Engineer: This site on the bleomycin resistance protein from Pseudomonadota mixes arginines with prolines, leucines and aromatic rings, so a binder must accommodate positive charge beside greasy surface.
The target is: MTDFARSIPVMPSPDIGESRDFYRDRLGFEVIGPEMDDYLIVRRGEIEIHFWKSDDRKLPEVTSCYIRGGEVPALHAEFSARAVERLSPFTVRPWNMKEFYIHDPHGNLLRFGCAPEEIEGQA
The starting minibinder is: LRRALEKLLRLFRENSVDLRIIEETDTSKQMALPNGKAFVDIAEKGGKILVWIGVNGRLYYFEMNNEDEFDEWLRSEELRELLRRLYRASR

Modelled complex:
């Protein structure tokens, strides 16, 4: 197995505890490493996201990351069944990617996408 | 959801923003500009009205607890500014 470099988003959070609770309890992420007041690491499978403490509440509102993969349809089904807050419909967008979106409690935007050929069970 | 959608589409049309319905269910509608440069999703969940507006690479989310709050949102400065961005994107 090749140990390839990966890109990991580091997003702002005005309240690390609130971010931890949302990603862990609502989105099923695991908290990685020791608890810190000013930094958070969460992971779910191959999805890893970090947070740094910022009191500027405008920063999350303009911050996003894109999560792409064949598991995305299953994630939407799970999040929908759990009634996750601010979960958008899952629809093919004009640029031919099927996408849905979640805003975390502070306005950070998670964009989830898959190409039609990445839909599980159709390979 | 039908009444809220009709009000939304009327307001958008009055501002020269013409949306096409891409997909719909009993509780949601997904719409976009004909040129594909913006989209609008509207949904009903638990009596609430939820709206997503995607334009210029950003996504805006609005949650209204009832139709009165939705009507108030339709008159808001926030939506007026977004309508200008949507109009510009539609050119």
């Amino acid at each position: 197995m090749t140990d390839f470099a990966r890109s990991i988003p580091v997003m702002p959070s005005p309240d690390i505890g609130e971010s931890r609770d949302f990603y862990r309890d609502r989105l099923g992420f695991e908290v990685i490493g020791p608890e810190m007041d000013d930094y958070l690491i969460v992971r779910r499978g191959e999805i890893e996201i970090h947070f740094w403490k910022s009191d500027d509440r405008k920063l999350p509102e303009v911050t996003s990351c894109y999560i792409r993969g064949g598991e995305v349809p299953a994630l939407h089904a799970e999040f929908s069944a759990r009634a996750v807050e601010r979960l958008s419909p899952f629809t093919v967008r004009p640029w031919n990617m099927k996408e849905f979106y979640i805003h975390d409690p502070h306005g950070n935007l998670l964009r989830f996408g898959c190409a039609p050929e990445e839909i599980e069970g159709q390979a | 959801l039908r009444r809220a959608l009709e009000k939304l589409l009327r307001l958008f049309r009055e501002n020269s923003v013409d949306l096409r319905i891409i997909e719909e269910t009993d509780t949601s509608k997904q719409m976009a500009l004909p040129n594909g440069k913006a989209f609008v999703d509207i949904a009903e969940k638990g009596g609430k009205i939820l709206v997503w507006i995607g334009v210029n690479g950003r996504l805006y989310y609005f949650e209204m607890n009832n139709e009165d709050e939705f009507d108030e949102w339709l008159r808001s400065e926030e939506l007026r500014e977004l309508l200008r961005r949507l109009y510009r994107a539609s050119r």

Analyst: Every structure and binding effect here comes from predicted complexes, not from measurement. Each step is made on, and compared with, the current lead, meaning the best design so far.

Engineer: Does K45R in the binder do anything to binding at all?

Analyst: Yes, it is predicted to strengthen it. On strand 3, Lys45 has no lasting partner, whereas Arg45 hydrogen-bonds to the backbone of target Leu87. Arginine's longer reach and extra donors probably allow this. Although binder Tyr61 loses its contact with target His103, this becomes the current lead.

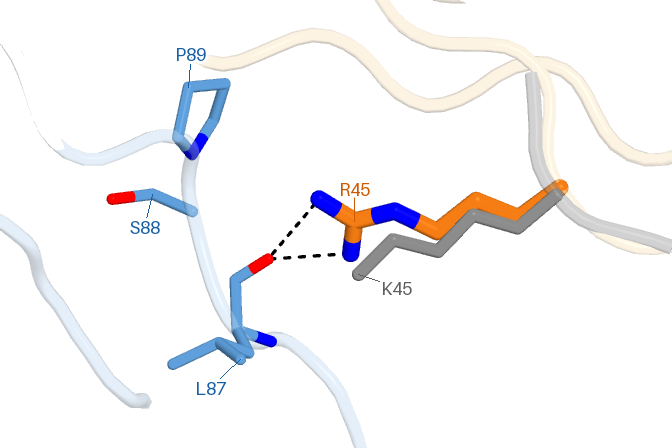
K45R beside target Leu87, Ser88 and Pro89, with the old side chain gray, the new one orange and target residues blue. The close-ups each come from a single predicted structure, whose polar contacts are dashed; some don't hold up in repeat predictions, and the text doesn't count them.

Engineer: With A38L, is binding tightened or loosened?

Analyst: Loosened, going by the prediction. Loop residue Ala38 grazes target Pro94, and the larger leucine finds no stable contact. The loop may have little room for bulk, so alanine stays.

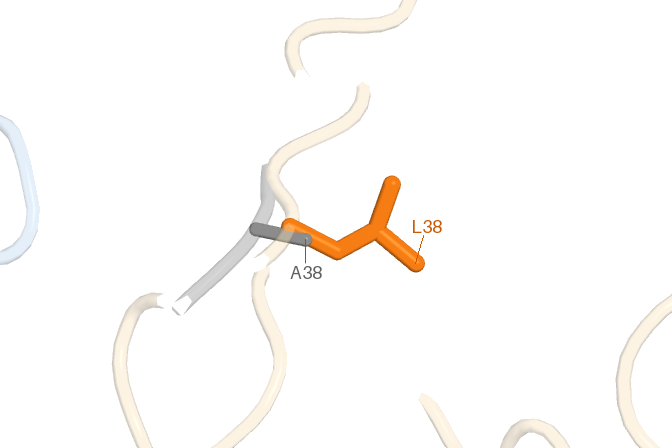
A38L, with no target residue close enough to draw.

Engineer: Does pairing Q30N with A38L lose or gain affinity?

Analyst: It loses predicted affinity. On strand 2, Gln30 rests against target Pro89 and Thr91, while the shorter Asn30 keeps only Thr91. Leu38 again lacks a partner, though binder Leu59 gains a backbone hydrogen bond to target His103. Since A38L is unfavorable alone, Asn30 need not be at fault. Neither is kept.

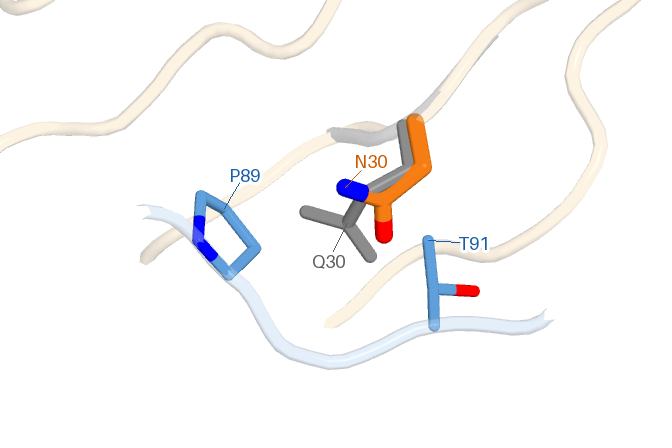
Q30N beside target Pro89 and Thr91.

Engineer: Suppose I say I22T, K29V and Q30T together impair recognition. True?

Analyst: Not true; modelled recognition improves, and all three carry forward. Thr22 on strand 1 gives up isoleucine's faint touch on target Thr91 and Val92, position 29 stays unengaged, and Thr30 contacts only Thr91. Meanwhile, target His103 gains a backbone hydrogen bond from binder Leu59 and packing from Tyr61. Valine and threonine favor strands and may steady the sheet, but no swap can be credited alone.

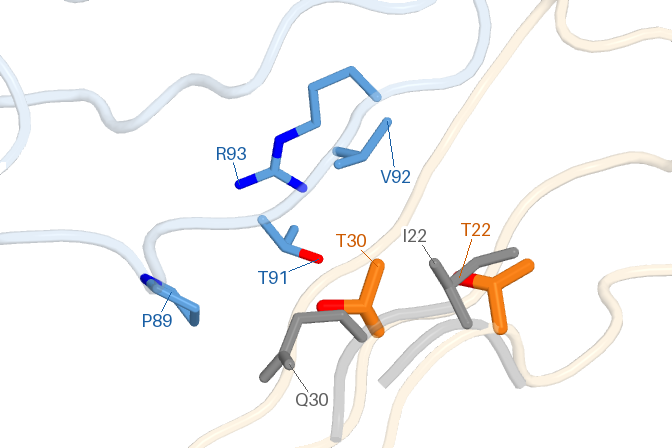
Q30T and I22T near target Pro89, Thr91, Val92 and Arg93.

Engineer: Are F12Y, N56G and Y87R together expected to enhance or reduce affinity?

Analyst: They are expected to do neither. These binder positions, in helix 1, a loop and helix 3, make no persistent target contact before or after. Binder Thr30 picks up target Pro89 without evident benefit, and the current lead stands.

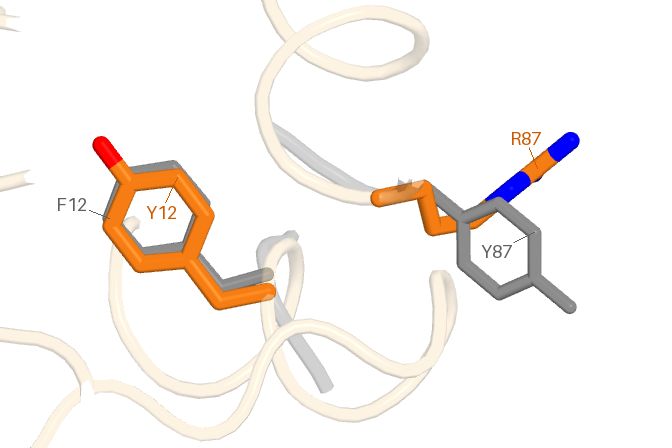
F12Y and Y87R, with no target residue near enough to show.

Engineer: Give a verdict on T30I with Y61G: tighter, looser or the same?

Analyst: Much looser, as computed. Ile30 adds target Pro89 to its Thr91 contact. On strand 5, however, Tyr61 lies against target Arg86 and His103, and glycine only brushes the histidine. Binder Trp52 trades target Leu87 and Pro89 for Tyr101, Ile102 and His103, and binder Leu59 loses its backbone bond. Removing the ring plausibly drives this rearrangement, though the swaps aren't separated. Both are dropped.

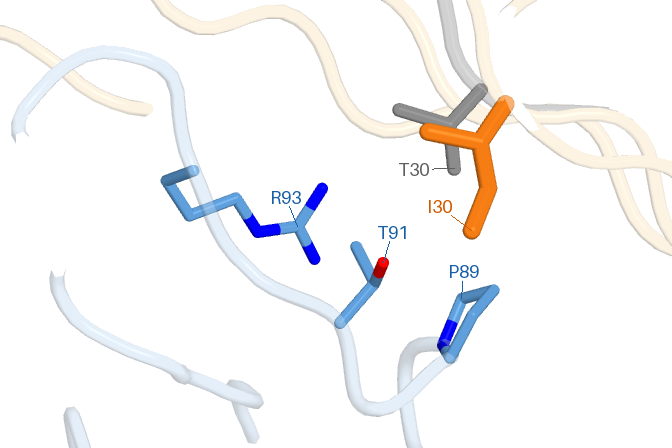
T30I beside target Pro89, Thr91 and Arg93.

Engineer: Does T30Y alone affect binding?

Analyst: Yes, it weakens predicted binding. Tyr30 keeps threonine's contact with target Thr91, reaches Arg93 and hydrogen-bonds to the Val92 backbone. Those added contacts don't explain the loss. Thr30 stays.

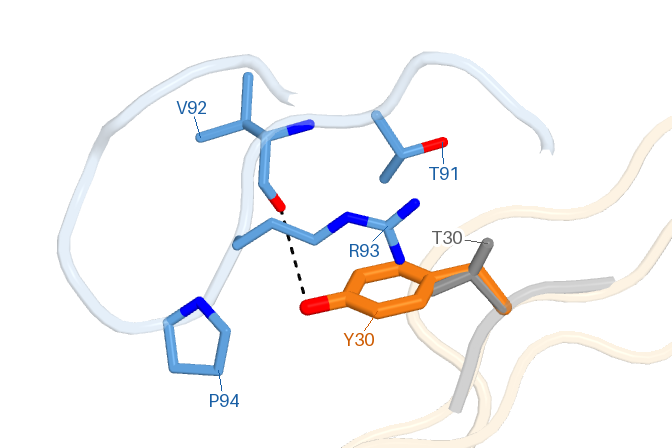
T30Y with target Thr91, Val92, Arg93 and Pro94.

Engineer: Does N66D tighten or loosen binding?

Analyst: Seemingly neither, in the model. Neither asparagine nor aspartate engages the target from this binder loop, so the added charge has no evident partner there. It isn't retained.

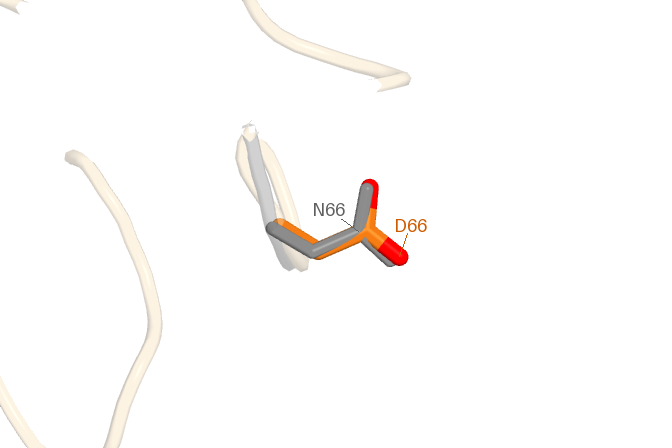
N66D, with no target residue within drawing distance.

Engineer: Does D41N lose or gain affinity against the current lead?

Analyst: It loses a great deal of predicted affinity. Asp41, on strand 3, sits against target Pro89 and forms a salt bridge with Arg93. Asn41 keeps Pro89 but offers Arg93 only a hydrogen bond. At target Thr91, binder Glu23 goes from hydrogen bonding to packing, and Thr30 loses contact. Asparagine and aspartate are nearly the same size, which points to charge as the cause. Asp41 stays.

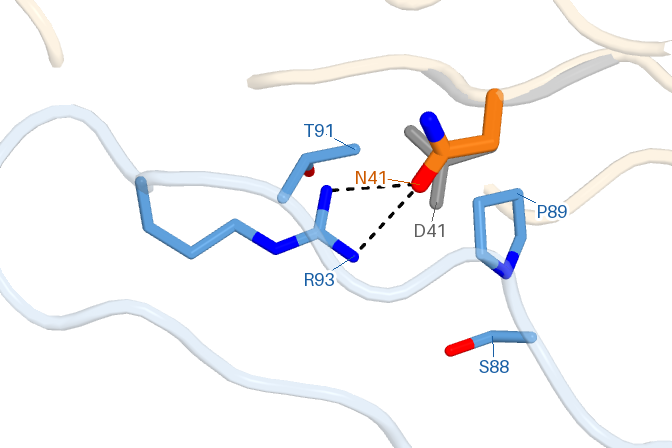
D41N among target Ser88, Pro89, Thr91 and Arg93.

Engineer: E23A, R45L and R58K together would impair recognition. True?

Analyst: True, and severely, by the prediction. On strand 1, Ala23 touches target Thr91 but cannot make glutamate's hydrogen bond. Leu45 forfeits the bond to target Leu87. Lys58, like arginine, skims target Glu61 and Val62, and now Arg111 too. Binder Leu59 also loses its backbone bond. The missing hydrogen bonds probably add up, and the set is discarded.

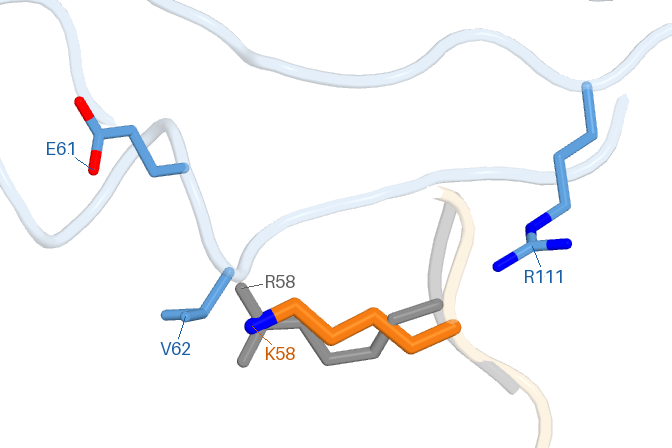
R58K near target Glu61, Val62 and Arg111.

Engineer: Is R58W expected to be affinity-enhancing or affinity-reducing?

Analyst: Expected to be neither. Where Arg58 on strand 5 hardly reaches target Glu61 and Val62, tryptophan covers both, plus Thr63, Ser64 and Leu109. Perhaps burying that partly polar patch costs what the packing earns. Arg58 remains.

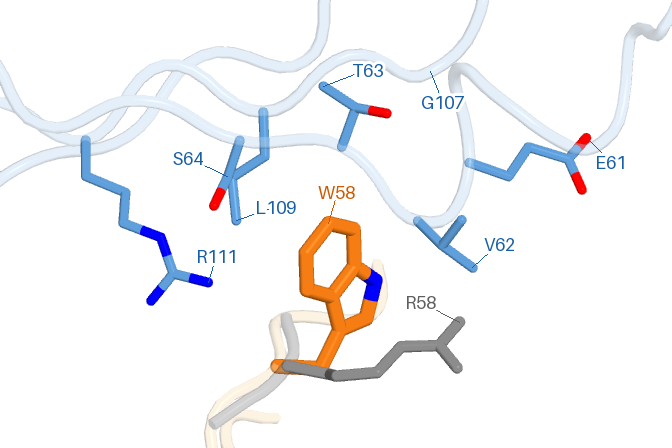
R58W with target residues including Glu61, Val62, Thr63, Ser64 and Leu109.

Engineer: What's the verdict on F39I, D41N and R58D: tighter, looser or the same?

Analyst: Far looser in the prediction, which cannot place the binder reliably, so new contacts can't be read. In the current lead, Phe39 on strand 3 nestles against target Arg93, Trp95 and Tyr101. This variant removes that ring and the Asp41 charge, and puts an acid at a position near target Glu61. D41N is already very costly alone, so the others' share is unclear. None is kept.

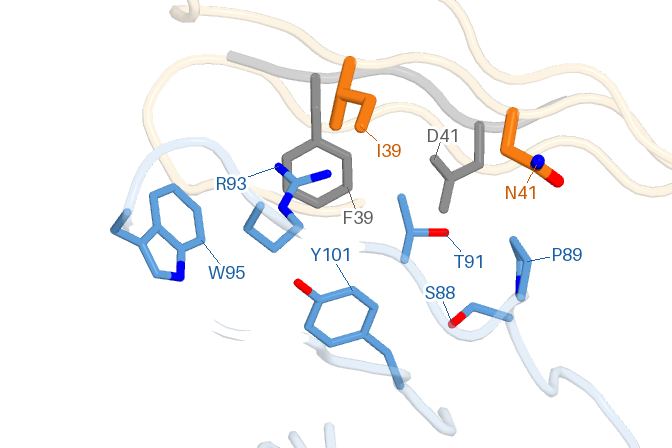
F39I and D41N with target residues including Pro89, Arg93, Trp95 and Tyr101.

Engineer: Do E23Y, D41E and L59V together change binding?

Analyst: Yes, they are predicted to weaken it. Tyr23 replaces the hydrogen bond to target Thr91 with packing, and binder Thr30 loses its contact there. Glu41 keeps target Pro89 and the Arg93 salt bridge, and bonds to Thr91 itself. Val59 preserves leucine's contacts. The reshuffle around Thr91 may be responsible, but no swap is isolated. The current lead holds.

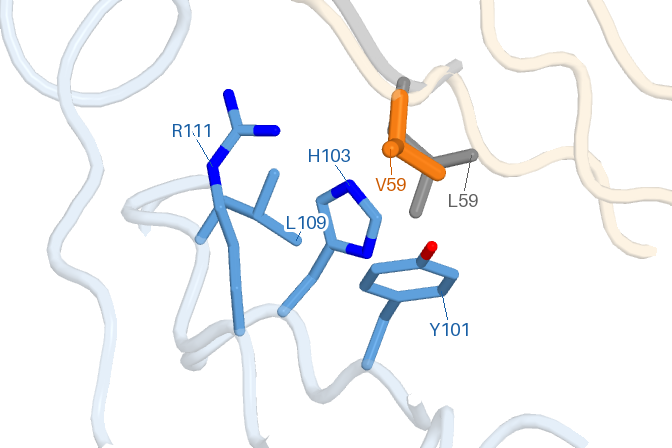
L59V beside target Tyr101, His103, Leu109 and Arg111.

Engineer: With Y61D, is binding tightened or loosened?

Analyst: Loosened, by the look of the model. Asp61 still touches target Arg86, adds a salt bridge to it, and hydrogen-bonds to His103 where tyrosine packs. Binder Leu50, Trp52 and Glu63 also engage Arg86. These gains apparently can't replace the ring, perhaps because stripping water from charges is costly. Tyr61 stays.

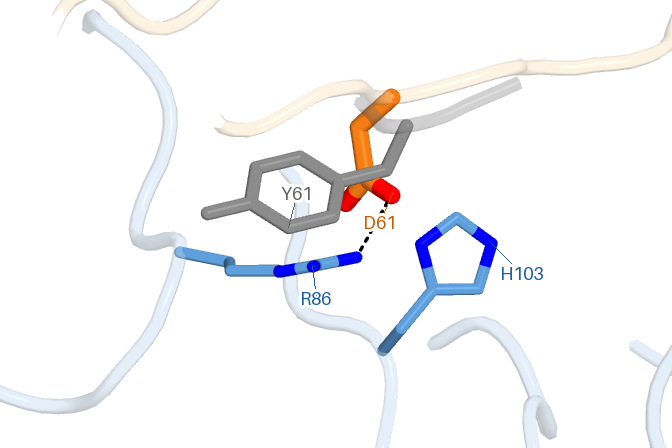
Y61D with target Arg86 and His103.

Engineer: Does S16G with L59V lose or gain affinity?

Analyst: It gains computed affinity and becomes the current lead. Loop position 16 has no steady target partner either way. On strand 5, Val59 meets target Tyr101, His103 and Leu109 as leucine does, backbone bond included. Binder Thr30 adds target Pro89, and binder Arg58 now bonds to the backbone of target Glu61. Valine may firm the strand, or glycine may relax the loop; their effects aren't separated.

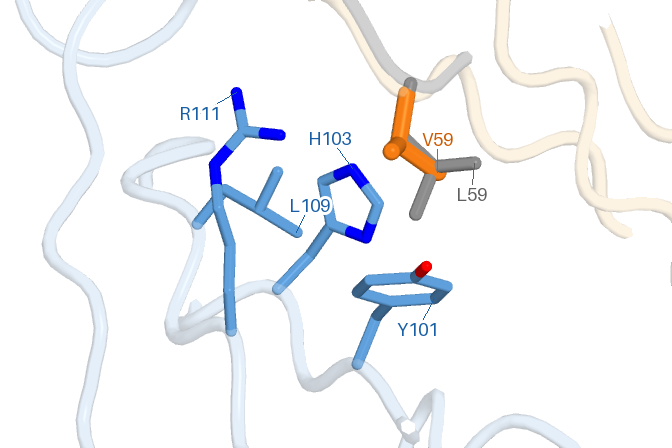
L59V facing target Tyr101, His103, Leu109 and Arg111.

Engineer: S28N with D41L would impair recognition. True?

Analyst: True, predicted recognition suffers greatly. On strand 2, Asn28 turns serine's glancing touch on target Pro89 into packing. Leu41 lies against target Pro89, Thr91 and Tyr101 but cannot pair with Arg93, and binder Phe39 loses target Trp95. As with D41N, the missing charge is the likely cause. Both swaps are dropped.

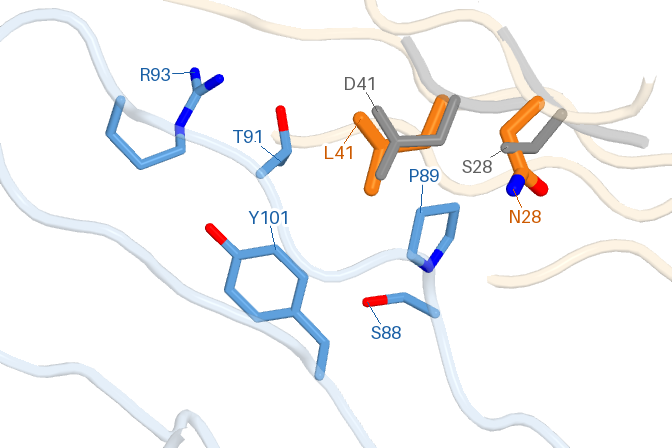
D41L and S28N among target Ser88, Pro89, Thr91, Arg93 and Tyr101.

Engineer: Which design is best overall?

Analyst: The one carrying S16G, I22T, K29V, Q30T, K45R and L59V. It ranks far above the start in predicted binding, with a confidently modelled interface.
Its sequence is: LRRALEKLLRLFRENGVDLRITEETDTSVTMALPNGKAFVDIAERGGKILVWIGVNGRVYYFEMNNEDEFDEWLRSEELRELLRRLYRASR

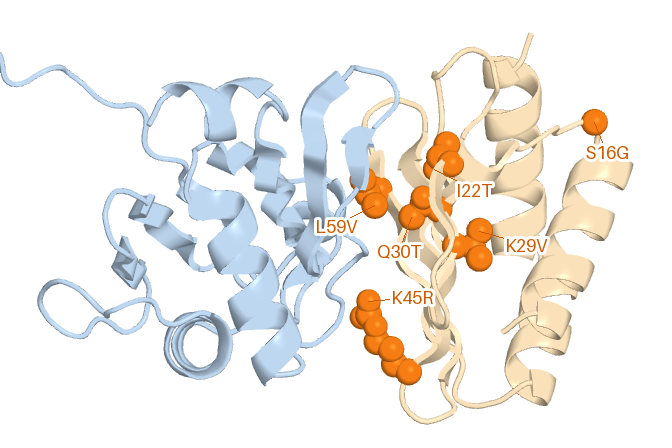
The final complex, with the target pale blue, the binder pale orange and side chains that differ from the start as orange spheres.

Engineer: So what does this target want from a binder?

Analyst: The predictions favor a sheet with well-placed polar groups among aromatic rings. Binder Asp41 supplies a negative charge for target Arg93, Arg45 a long donor for the target's Leu87 backbone, and Tyr61 a ring against target Arg86 and His103. Single swaps support all three.

The evidence is less direct for the rest. Binder Phe39 covers target Arg93, Trp95 and Tyr101, and binder Trp52 covers the target loop from Arg86 to Pro89. Binder Glu23 and a compact Thr30 meet target Thr91, while valine or leucine at 59 fits target Tyr101, His103 and Leu109. Hydrogen bonds involving backbone link binder positions 57 to 59 to the target.

The predictions argue against neutralizing position 41, removing the ring at 61, or placing tyrosine at 30 or leucine at 38. Extra contacts alone are a poor guide: Tyr30, Trp58 and Asp61 all bring new ones without improving predicted binding.